# Mutating a minibinder against a DUF3240 domain-containing protein

The target was a DUF3240 domain-containing protein from unclassified Nitrospirota.

Target sequence: MKLKLLAVMTADVYEEEVRAAFREGLGGYLEIPRLLGEMGKERRLGTPEAPGEGRLFFNVSLRENLQPVIDRLERFAARCGEEPCLKMMVLSIDEIF

Starting binder sequence: MKLTVKNLNTGKSVRLPADDDENDKELFAIAAAALIAVLMKMLGEPSELEVSTDDGPPIYHYVDPKDDDLFEQIVAVVEEALKQ

Modelled complex:
Amino acid sequence: MKLKLLAVMTADVYEEEVRAAFREGLGGYLEIPRLLGEMGKERRLGTPEAPGEGRLFFNVSLRENLQPVIDRLERFAARCGEEPCLKMMVLSIDEIF
Amino acid sequence: MKLTVKNLNTGKSVRLPADDDENDKELFAIAAAALIAVLMKMLGEPSELEVSTDDGPPIYHYVDPKDDDLFEQIVAVVEEALKQ
Repeated sequence: MKLKLLAVMTADVYEEEVRAAFREGLGGYLEIPRLLGEMGKERRLGTPEAPGEGRLFFNVSLRENLQPVIDRLERFAARCGEEPCLKMMVLSIDEIF
Repeated sequence: MKLTVKNLNTGKSVRLPADDDENDKELFAIAAAALIAVLMKMLGEPSELEVSTDDGPPIYHYVDPKDDDLFEQIVAVVEEALKQ
């Protein structure tokens, strides 16, 4: 019954897979692009040797709605091989504005 | 541990459990800040936020949803609160 926040951070090259998972499984997503121009906005990761994350994608929904997206992204991540290609977090939301 | 962000102008709060498996505080702060930023943009009005965790004193920060760096401001405040 409670809302969950699914947040996924990934490098530039995997953005489209994450977008597809959110669109197809949840009908959409919200994203935080790389810095709106700031600082080192770019030095952003995106590179293999600096395995940072390129962009945050997220949505809020019931766990049951998120689960297919979570499962899909876990399967995708399992195929990345060497380095984690995304980081994912699911948070329970106890209260919301 | 929980992160609580209270909007002092509306009296409403967002409360998120900071997982004890907190091996990625950076992602948690970013995800929490993203949620708060979206909620502030939906509200559309400037507000004073009280940001706290169970273990530390609250941090107060005024935010304006129209600021270009709203998300970054909130990340910084959340990170500061978690550092305590």

All structures and binding effects described here came from computation, not from measurement.

## Candidate 1: p.Val5Leu/p.Glu72Ile

My read on the prediction for p.Val5Leu/p.Glu72Ile was a probable loss in affinity. In the binder's first strand, Leu5 only grazed target Phe97, as valine had. In its second helix, Glu72 had brushed target Leu35, whereas Ile72 found no lasting partner.

Elsewhere, binder Leu35 came away from target Leu5, while new contacts appeared, including a salt bridge from binder Glu26 to target Arg43. These mixed changes did not readily explain the loss. The starting design remained the current lead.

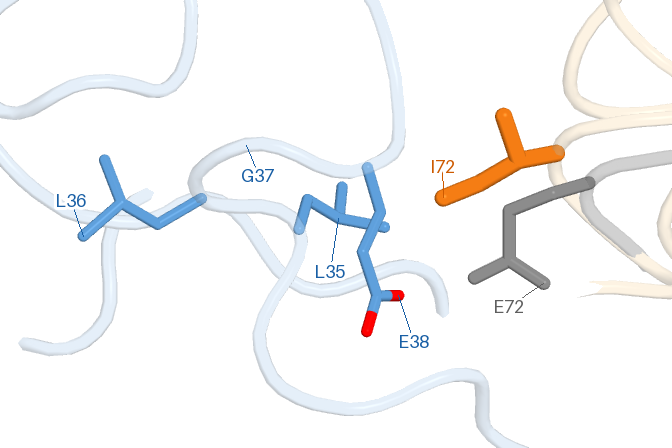
The p.Glu72Ile site, with the old side chain in gray, the new one in orange, and target Leu35, Leu36, Gly37 and Glu38 in blue. Only one of the repeated predictions is pictured each time, with dashes for its possible hydrogen bonds; the text counts only contacts that most of the models share.

## Candidate 2: p.Val14Lys/p.Leu27Trp/p.Leu35Ile/p.Leu39Met

The binder bearing p.Val14Lys/p.Leu27Trp/p.Leu35Ile/p.Leu39Met was predicted to fall far short of the current lead. All four original residues made hydrophobic contacts: binder Val14 and Leu39 with target Ile96 and Phe97, binder Leu35 with target Leu5, and binder Leu27 with target Met9 and Lys87 through Met89.

The candidate could not be placed reliably on the target. A charge beside nonpolar side chains or an oversized indole might have been responsible, but neither was tested alone.

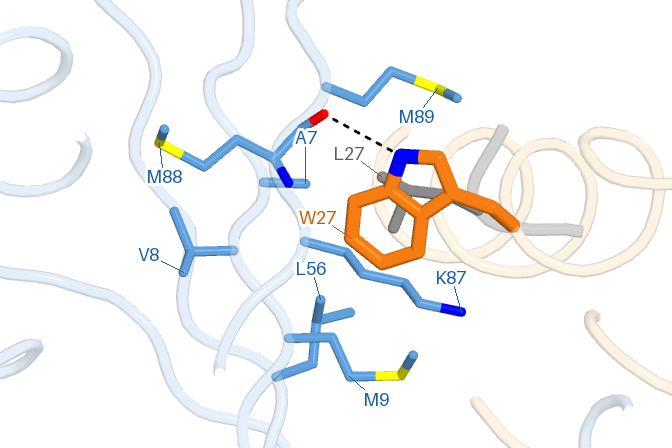
The p.Leu27Trp site with target Ala7 through Met9, Leu56 and Lys87 through Met89.

## Candidate 3: p.Arg15His/p.Pro17Gln/p.Ala34Ile/p.Glu72Tyr

In silico, p.Arg15His/p.Pro17Gln/p.Ala34Ile/p.Glu72Tyr lowered affinity relative to the current lead. In the binder's second strand, Arg15 had made backbone hydrogen bonds with target Asp94 and Glu95, and Pro17 had rested against target Ser92. Binder Ala34, in the first helix, had met target Ile32 and Phe58.

A branched isoleucine may have been too large for a space that suited a methyl group, although the new arrangement was too uncertain to tell.

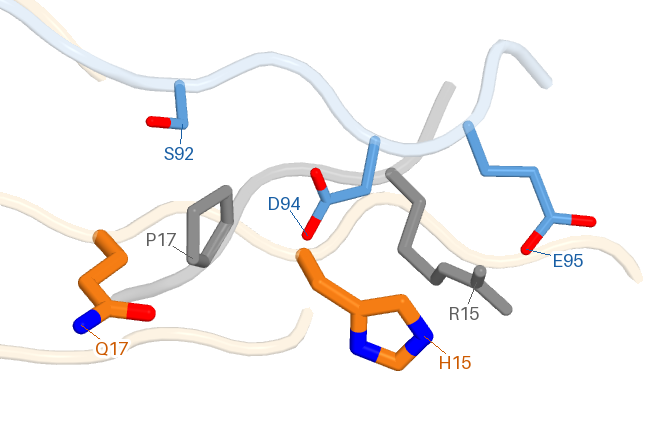
The p.Arg15His/p.Pro17Gln sites with target Ser92, Asp94 and Glu95.

## Candidate 4: p.Ser13Phe/p.Leu49Trp

The p.Ser13Phe/p.Leu49Trp variant was modelled as a weaker binder than the current lead. Binder Ser13 had hydrogen-bonded to target Ile96 and Phe97, backbone to backbone, while Leu49 in the binder's third strand had only just reached that phenylalanine. Aromatic rings can stack favorably, but adding them here produced no dependable binding mode, perhaps because they crowded the end of the paired strands.

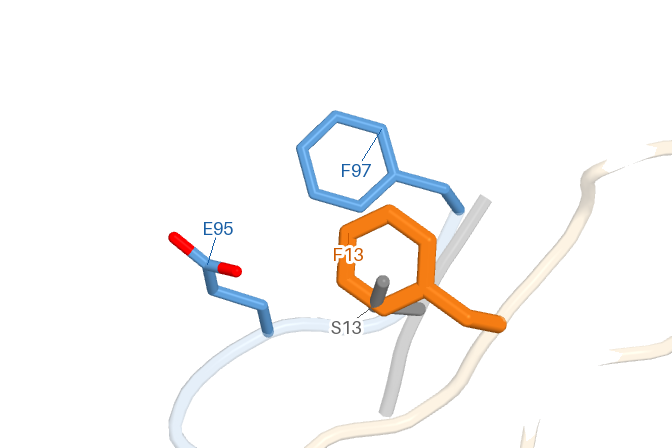
The p.Ser13Phe site beside target Glu95 and Phe97.

## Candidate 5: p.Lys12Leu/p.Glu72Gln

Introducing p.Lys12Leu/p.Glu72Gln gave much looser predicted binding than the current lead showed. Binder Lys12 had lain against target Phe97, whereas binder Glu72 had been marginal to the interface. Lysine can offer an aromatic ring both a flexible hydrocarbon chain and a positive charge, so leucine may have been a poor substitute. Without a trustworthy model of the complex, that remained a guess.

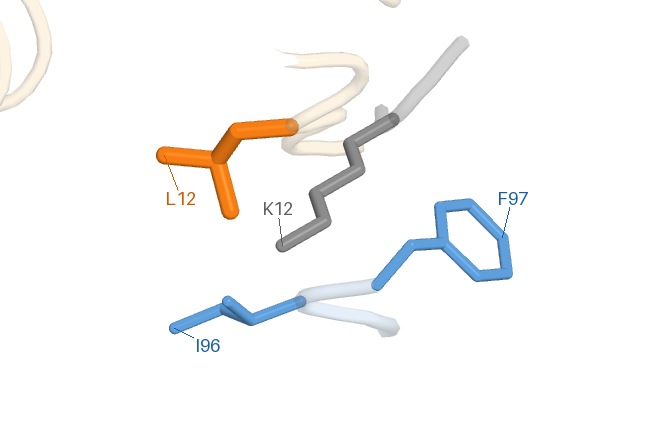
The p.Lys12Leu site with target Ile96 and Phe97.

## Candidate 6: p.Lys12Tyr/p.Phe71Gly

Next to the current lead, the p.Lys12Tyr/p.Phe71Gly variant was predicted to bind far worse. It again replaced the lysine beside target Phe97, and it removed the ring with which binder Phe71 had covered target Ile32. Glycine also tends to destabilize helices, so both the interface and the binder's second helix could have suffered. The new contacts could not be established.

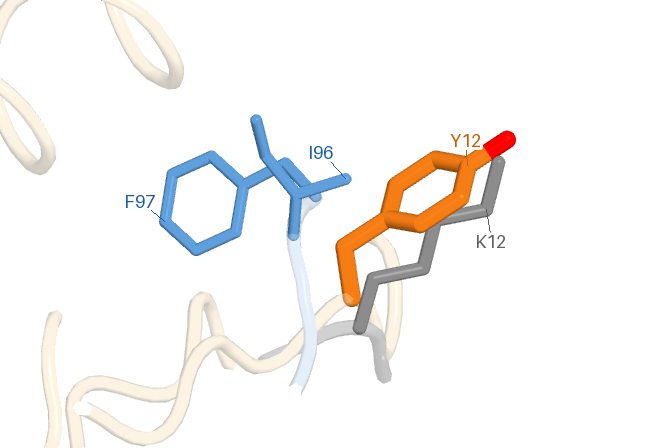
The p.Lys12Tyr site, superimposed on the earlier design's pose, with target Ile96 and Phe97.

## Candidate 7: p.Asn7Pro/p.Arg15Asn/p.Leu16Tyr/p.Ala34Ser

I read the prediction for p.Asn7Pro/p.Arg15Asn/p.Leu16Tyr/p.Ala34Ser as a large loss in affinity against the current lead. Binder Asn7 had contacted target Phe97, and binder Leu16, next to the backbone-paired Arg15, had contacted target Ile93.

No convincing complex emerged. Proline lacks the amide hydrogen that a strand uses for pairing, and tyrosine and serine brought hydroxyls to nonpolar contacts, so there were several plausible causes.

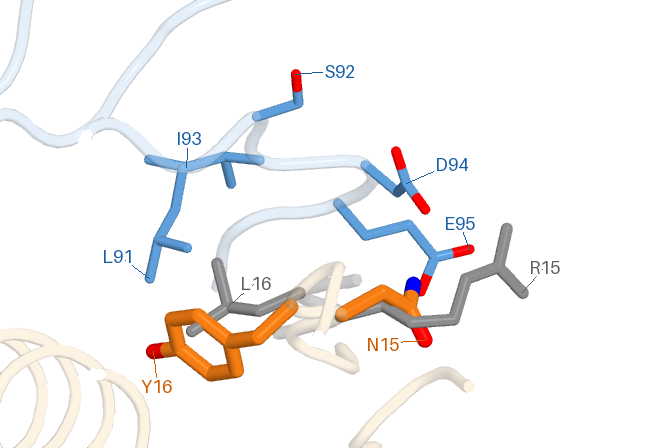
The p.Arg15Asn/p.Leu16Tyr sites, overlaid on the earlier design's pose, with target Leu91 through Glu95.

## Candidate 8: p.Lys2Tyr/p.Arg15Lys

The binder bearing p.Lys2Tyr/p.Arg15Lys badly underperformed the current lead in the calculations. Binder Lys2 had formed a salt bridge with target Asp94, which tyrosine could not reproduce. The mutation at binder position 15 preserved a positive charge where arginine had faced target Asp94 and Glu95. I therefore suspected position 2 more, though the mutations came together and the candidate's placement was unresolved.

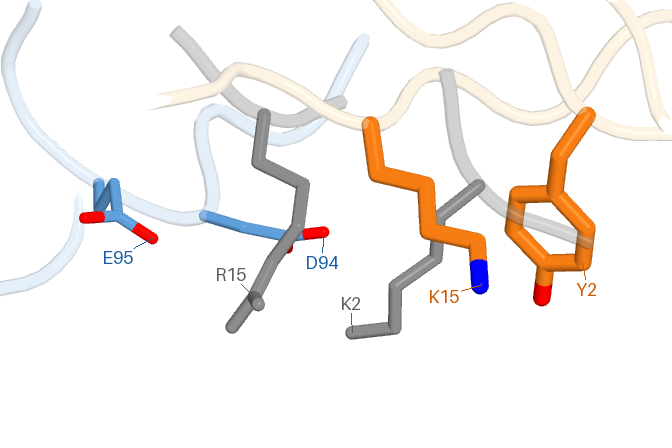
The p.Lys2Tyr/p.Arg15Lys sites with target Asp94 and Glu95.

## Candidate 9: p.Lys12Ile/p.Leu16Tyr/p.Ile30Asn/p.Leu39Ile

In silico, p.Lys12Ile/p.Leu16Tyr/p.Ile30Asn/p.Leu39Ile sharply lowered affinity. Binder Ile30 had nestled against target Met9 and Leu56, a greasy surface that would offer asparagine's amide little in return for shedding water. The other mutations altered residues facing target Ile93, Ile96 and Phe97. With no reliable structure I could not apportion the loss, and the starting design was still the current lead.

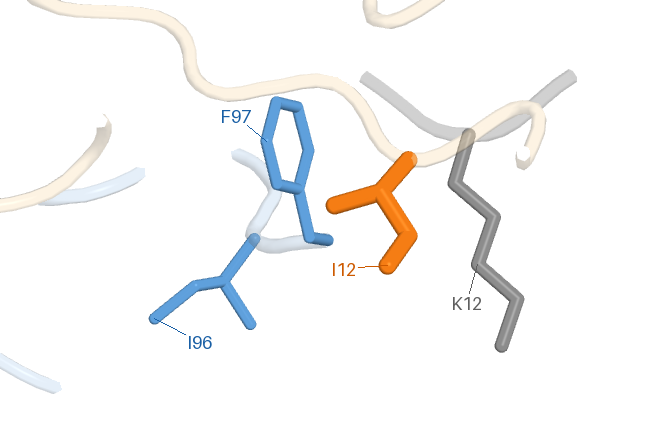
The p.Lys12Ile site, placed on the earlier design's pose, with target Ile96 and Phe97.

## Candidate 10: p.Ser13Thr/p.Val14Leu/p.Leu27Phe/p.Val38Ala

The p.Ser13Thr/p.Val14Leu/p.Leu27Phe/p.Val38Ala variant was predicted to be a stronger binder than the current lead. Binder Phe27 kept leucine's contacts with target Met9, Lys87, Met88 and Met89 and also reached target Ala7. Binder Leu14 stayed against target Ile96 and Phe97, the smaller Ala38 still met target Phe58, and binder Val5 settled onto target Phe97.

Binder Thr13 made only glancing contacts in place of serine's backbone hydrogen bonds. Better hydrophobic fit plausibly outweighed that, although no single mutation could take the credit. All four were carried forward into the current lead.

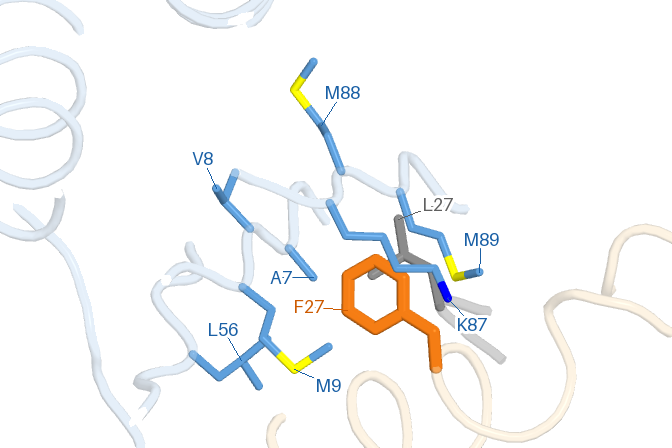
The p.Leu27Phe site with target Ala7 through Met9, Leu56 and Lys87 through Met89.

## Candidate 11: p.Pro17Thr/p.Ile30Met

Adding p.Pro17Thr/p.Ile30Met to the current lead gave tighter modelled binding. Binder Pro17 had simply leaned on target Ser92 and Asp94, whereas Thr17 paired its backbone with that of Ser92 and hydrogen-bonded to Asp94. Threonine favors strands and has the amide hydrogen that proline lacks, which may have let the pairing extend.

At binder position 30, methionine contacted target Met9, where the lead's isoleucine had contacted target Met39 and Leu56. Binder Leu16 also picked up target Leu91, and binder Asp19 gained salt bridges with target Lys4 and Arg63. The two mutations were not separated, and this candidate became the current lead.

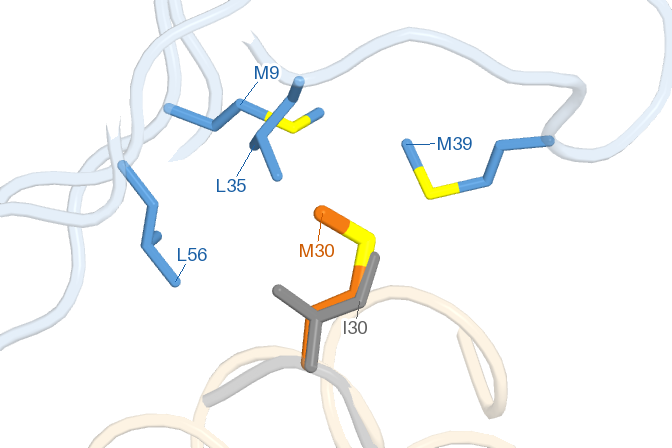
The p.Ile30Met site with target Met9, Leu35, Met39 and Leu56.

## Candidate 12: p.Ala18Glu/p.Met30Leu

Next to the current lead, the p.Ala18Glu/p.Met30Leu variant was expected to bind about equally well. Binder Ala18 had skimmed target Val90 and Leu91, and the longer glutamate lay against target Met89 and Leu91. Binder Leu30, however, only brushed target Met9 and Leu56, and binder Phe71 lost its contact with that leucine. Gains and losses may have cancelled, and neither mutation was kept.

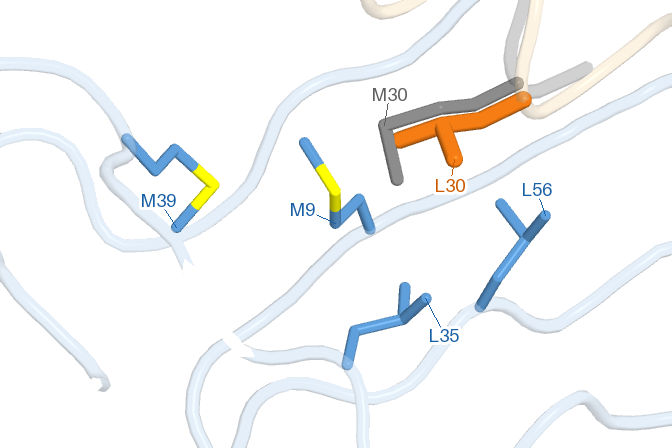
The p.Met30Leu site with target Met9, Leu35, Met39 and Leu56.

## Candidate 13: p.Arg15Lys/p.Pro57Glu

My read on p.Arg15Lys/p.Pro57Glu was no real difference in predicted affinity. Like arginine, binder Lys15 paired its backbone with target Asp94 and Glu95 and formed a salt bridge with the latter. Binder position 57, in a loop, had no stable target contact before or after. Some packing was lost around the two target acids, apparently at little cost, and the current lead stood.

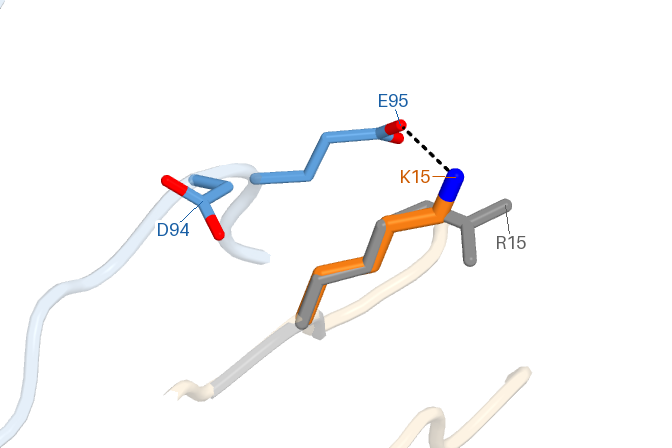
The p.Arg15Lys site with target Asp94 and Glu95.

## Candidate 14: p.Arg15Lys/p.Asp19Trp/p.Glu26Leu/p.Phe71Trp

The binder bearing p.Arg15Lys/p.Asp19Trp/p.Glu26Leu/p.Phe71Trp performed much like the current lead in the predictions. Binder Lys15 preserved arginine's interactions, and position 26 stayed out of lasting contact. Binder Trp71 held target Ile32 and Leu35 but not Leu56, and binder Leu16 let go of target Leu91.

Binder Trp19 retained a hydrogen bond to target Ser92 but gave up the salt bridges to target Lys4 and Arg63 and the backbone pairing with target Val90. The contacts did not explain why this cost so little. None of the mutations was adopted.

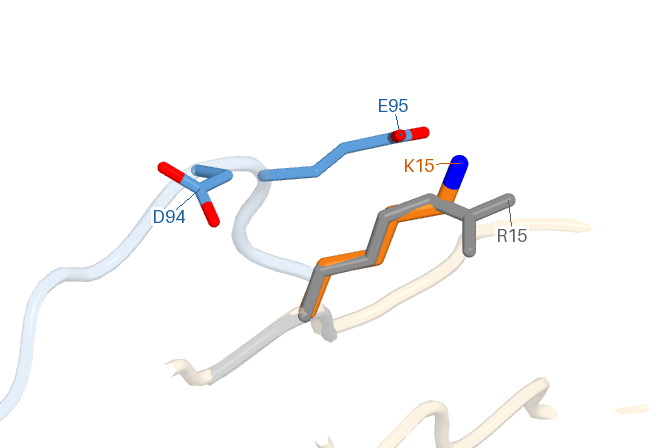
Target Asp94 and Glu95 beside this candidate's p.Arg15Lys mutation.

## Candidate 15: p.Lys12Arg/p.Glu22Tyr/p.Ala31Met/p.Leu39Ile

In silico, p.Lys12Arg/p.Glu22Tyr/p.Ala31Met/p.Leu39Ile dropped affinity far below that of the current lead. Binder Arg12 and Tyr22 kept their respective target partners, Phe97 and Met89. Binder Ala31 had lightly touched target Leu5, Ala7, Leu56 and Leu91, and methionine now pressed against target Leu5, Ala7, Met89 and Leu91.

Meanwhile, binder Ile39 lost target Ile96, and binder Phe71 lost target Leu56. Methionine may have overfilled the space beneath the helix, or the β-branched isoleucine may have fitted poorly. The candidate was set aside.

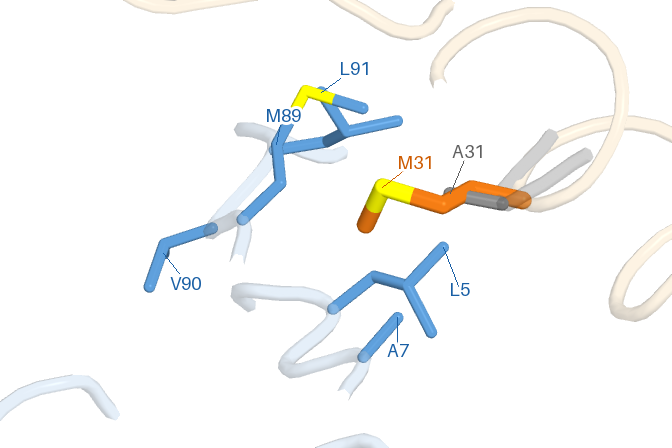
The p.Ala31Met site with target Leu5, Ala7 and Met89 through Leu91.

## Candidate 16: p.Lys6Arg/p.Arg15Lys

The p.Lys6Arg/p.Arg15Lys variant was essentially no different from the current lead in computed binding. Neither residue at binder position 6 engaged the target steadily. Binder Lys15 again maintained the backbone pairing and the salt bridge to target Glu95, though binder Thr13 slipped off that glutamate. Either basic residue seemed adequate at position 15 in this background, and the lead was unchanged.

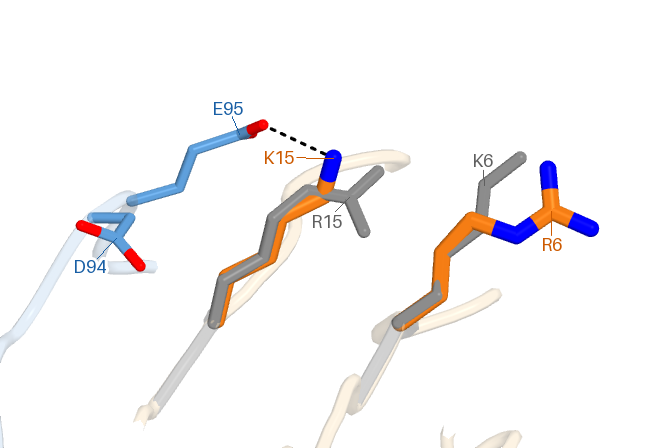
The p.Lys6Arg/p.Arg15Lys sites with target Asp94 and Glu95.

## The resulting design

The best design was candidate 11, carrying p.Ser13Thr/p.Val14Leu/p.Pro17Thr/p.Leu27Phe/p.Ile30Met/p.Val38Ala. It was predicted to bind far better than the starting design, and its interface was modelled with confidence.

Final binder sequence: MKLTVKNLNTGKTLRLTADDDENDKEFFAMAAAALIAALMKMLGEPSELEVSTDDGPPIYHYVDPKDDDLFEQIVAVVEEALKQ

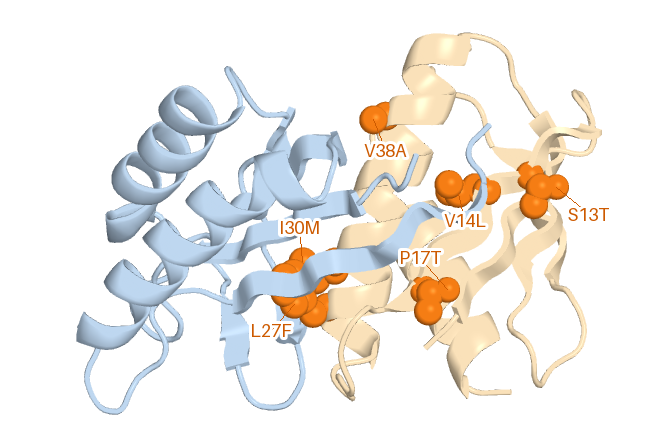
The whole final complex, with the target in pale blue, the binder in pale orange and side chains that differ from the start as orange spheres.

## What the predictions favored

The predictions favored a binder strand paired along target Ser92 through Ile96. That strand did best with leucines at positions 14 and 16 for the target's hydrophobic side chains, arginine or lysine at 15 opposite target Glu95, and threonine in place of proline at 17. Binder Val5, Lys12, Leu14 and Leu39 gathered around target Phe97. Binder Asp19 added salt bridges, but appeared replaceable in the one combination tried.

They also favored a hydrophobic helix lying across the target's strands. The best design had phenylalanines at binder positions 27 and 28 against target Met89 and its neighbors, methionine at 30 (leucine seemed tolerable), leucine at 35, and small alanines at 31, 34 and 38. From the second helix, an aromatic residue at binder position 71 covered target Ile32 and Leu35.

The things to avoid were less certain, because every mutation came with others. All candidates that replaced binder Lys12 or Leu39 were predicted to bind much worse. Predicted losses also accompanied tyrosine at binder positions 2 or 16, lysine at 14, tryptophan at 27, asparagine at 30, glycine at 71, bulky aromatics at 13 and 49, and larger residues at 31 or 34.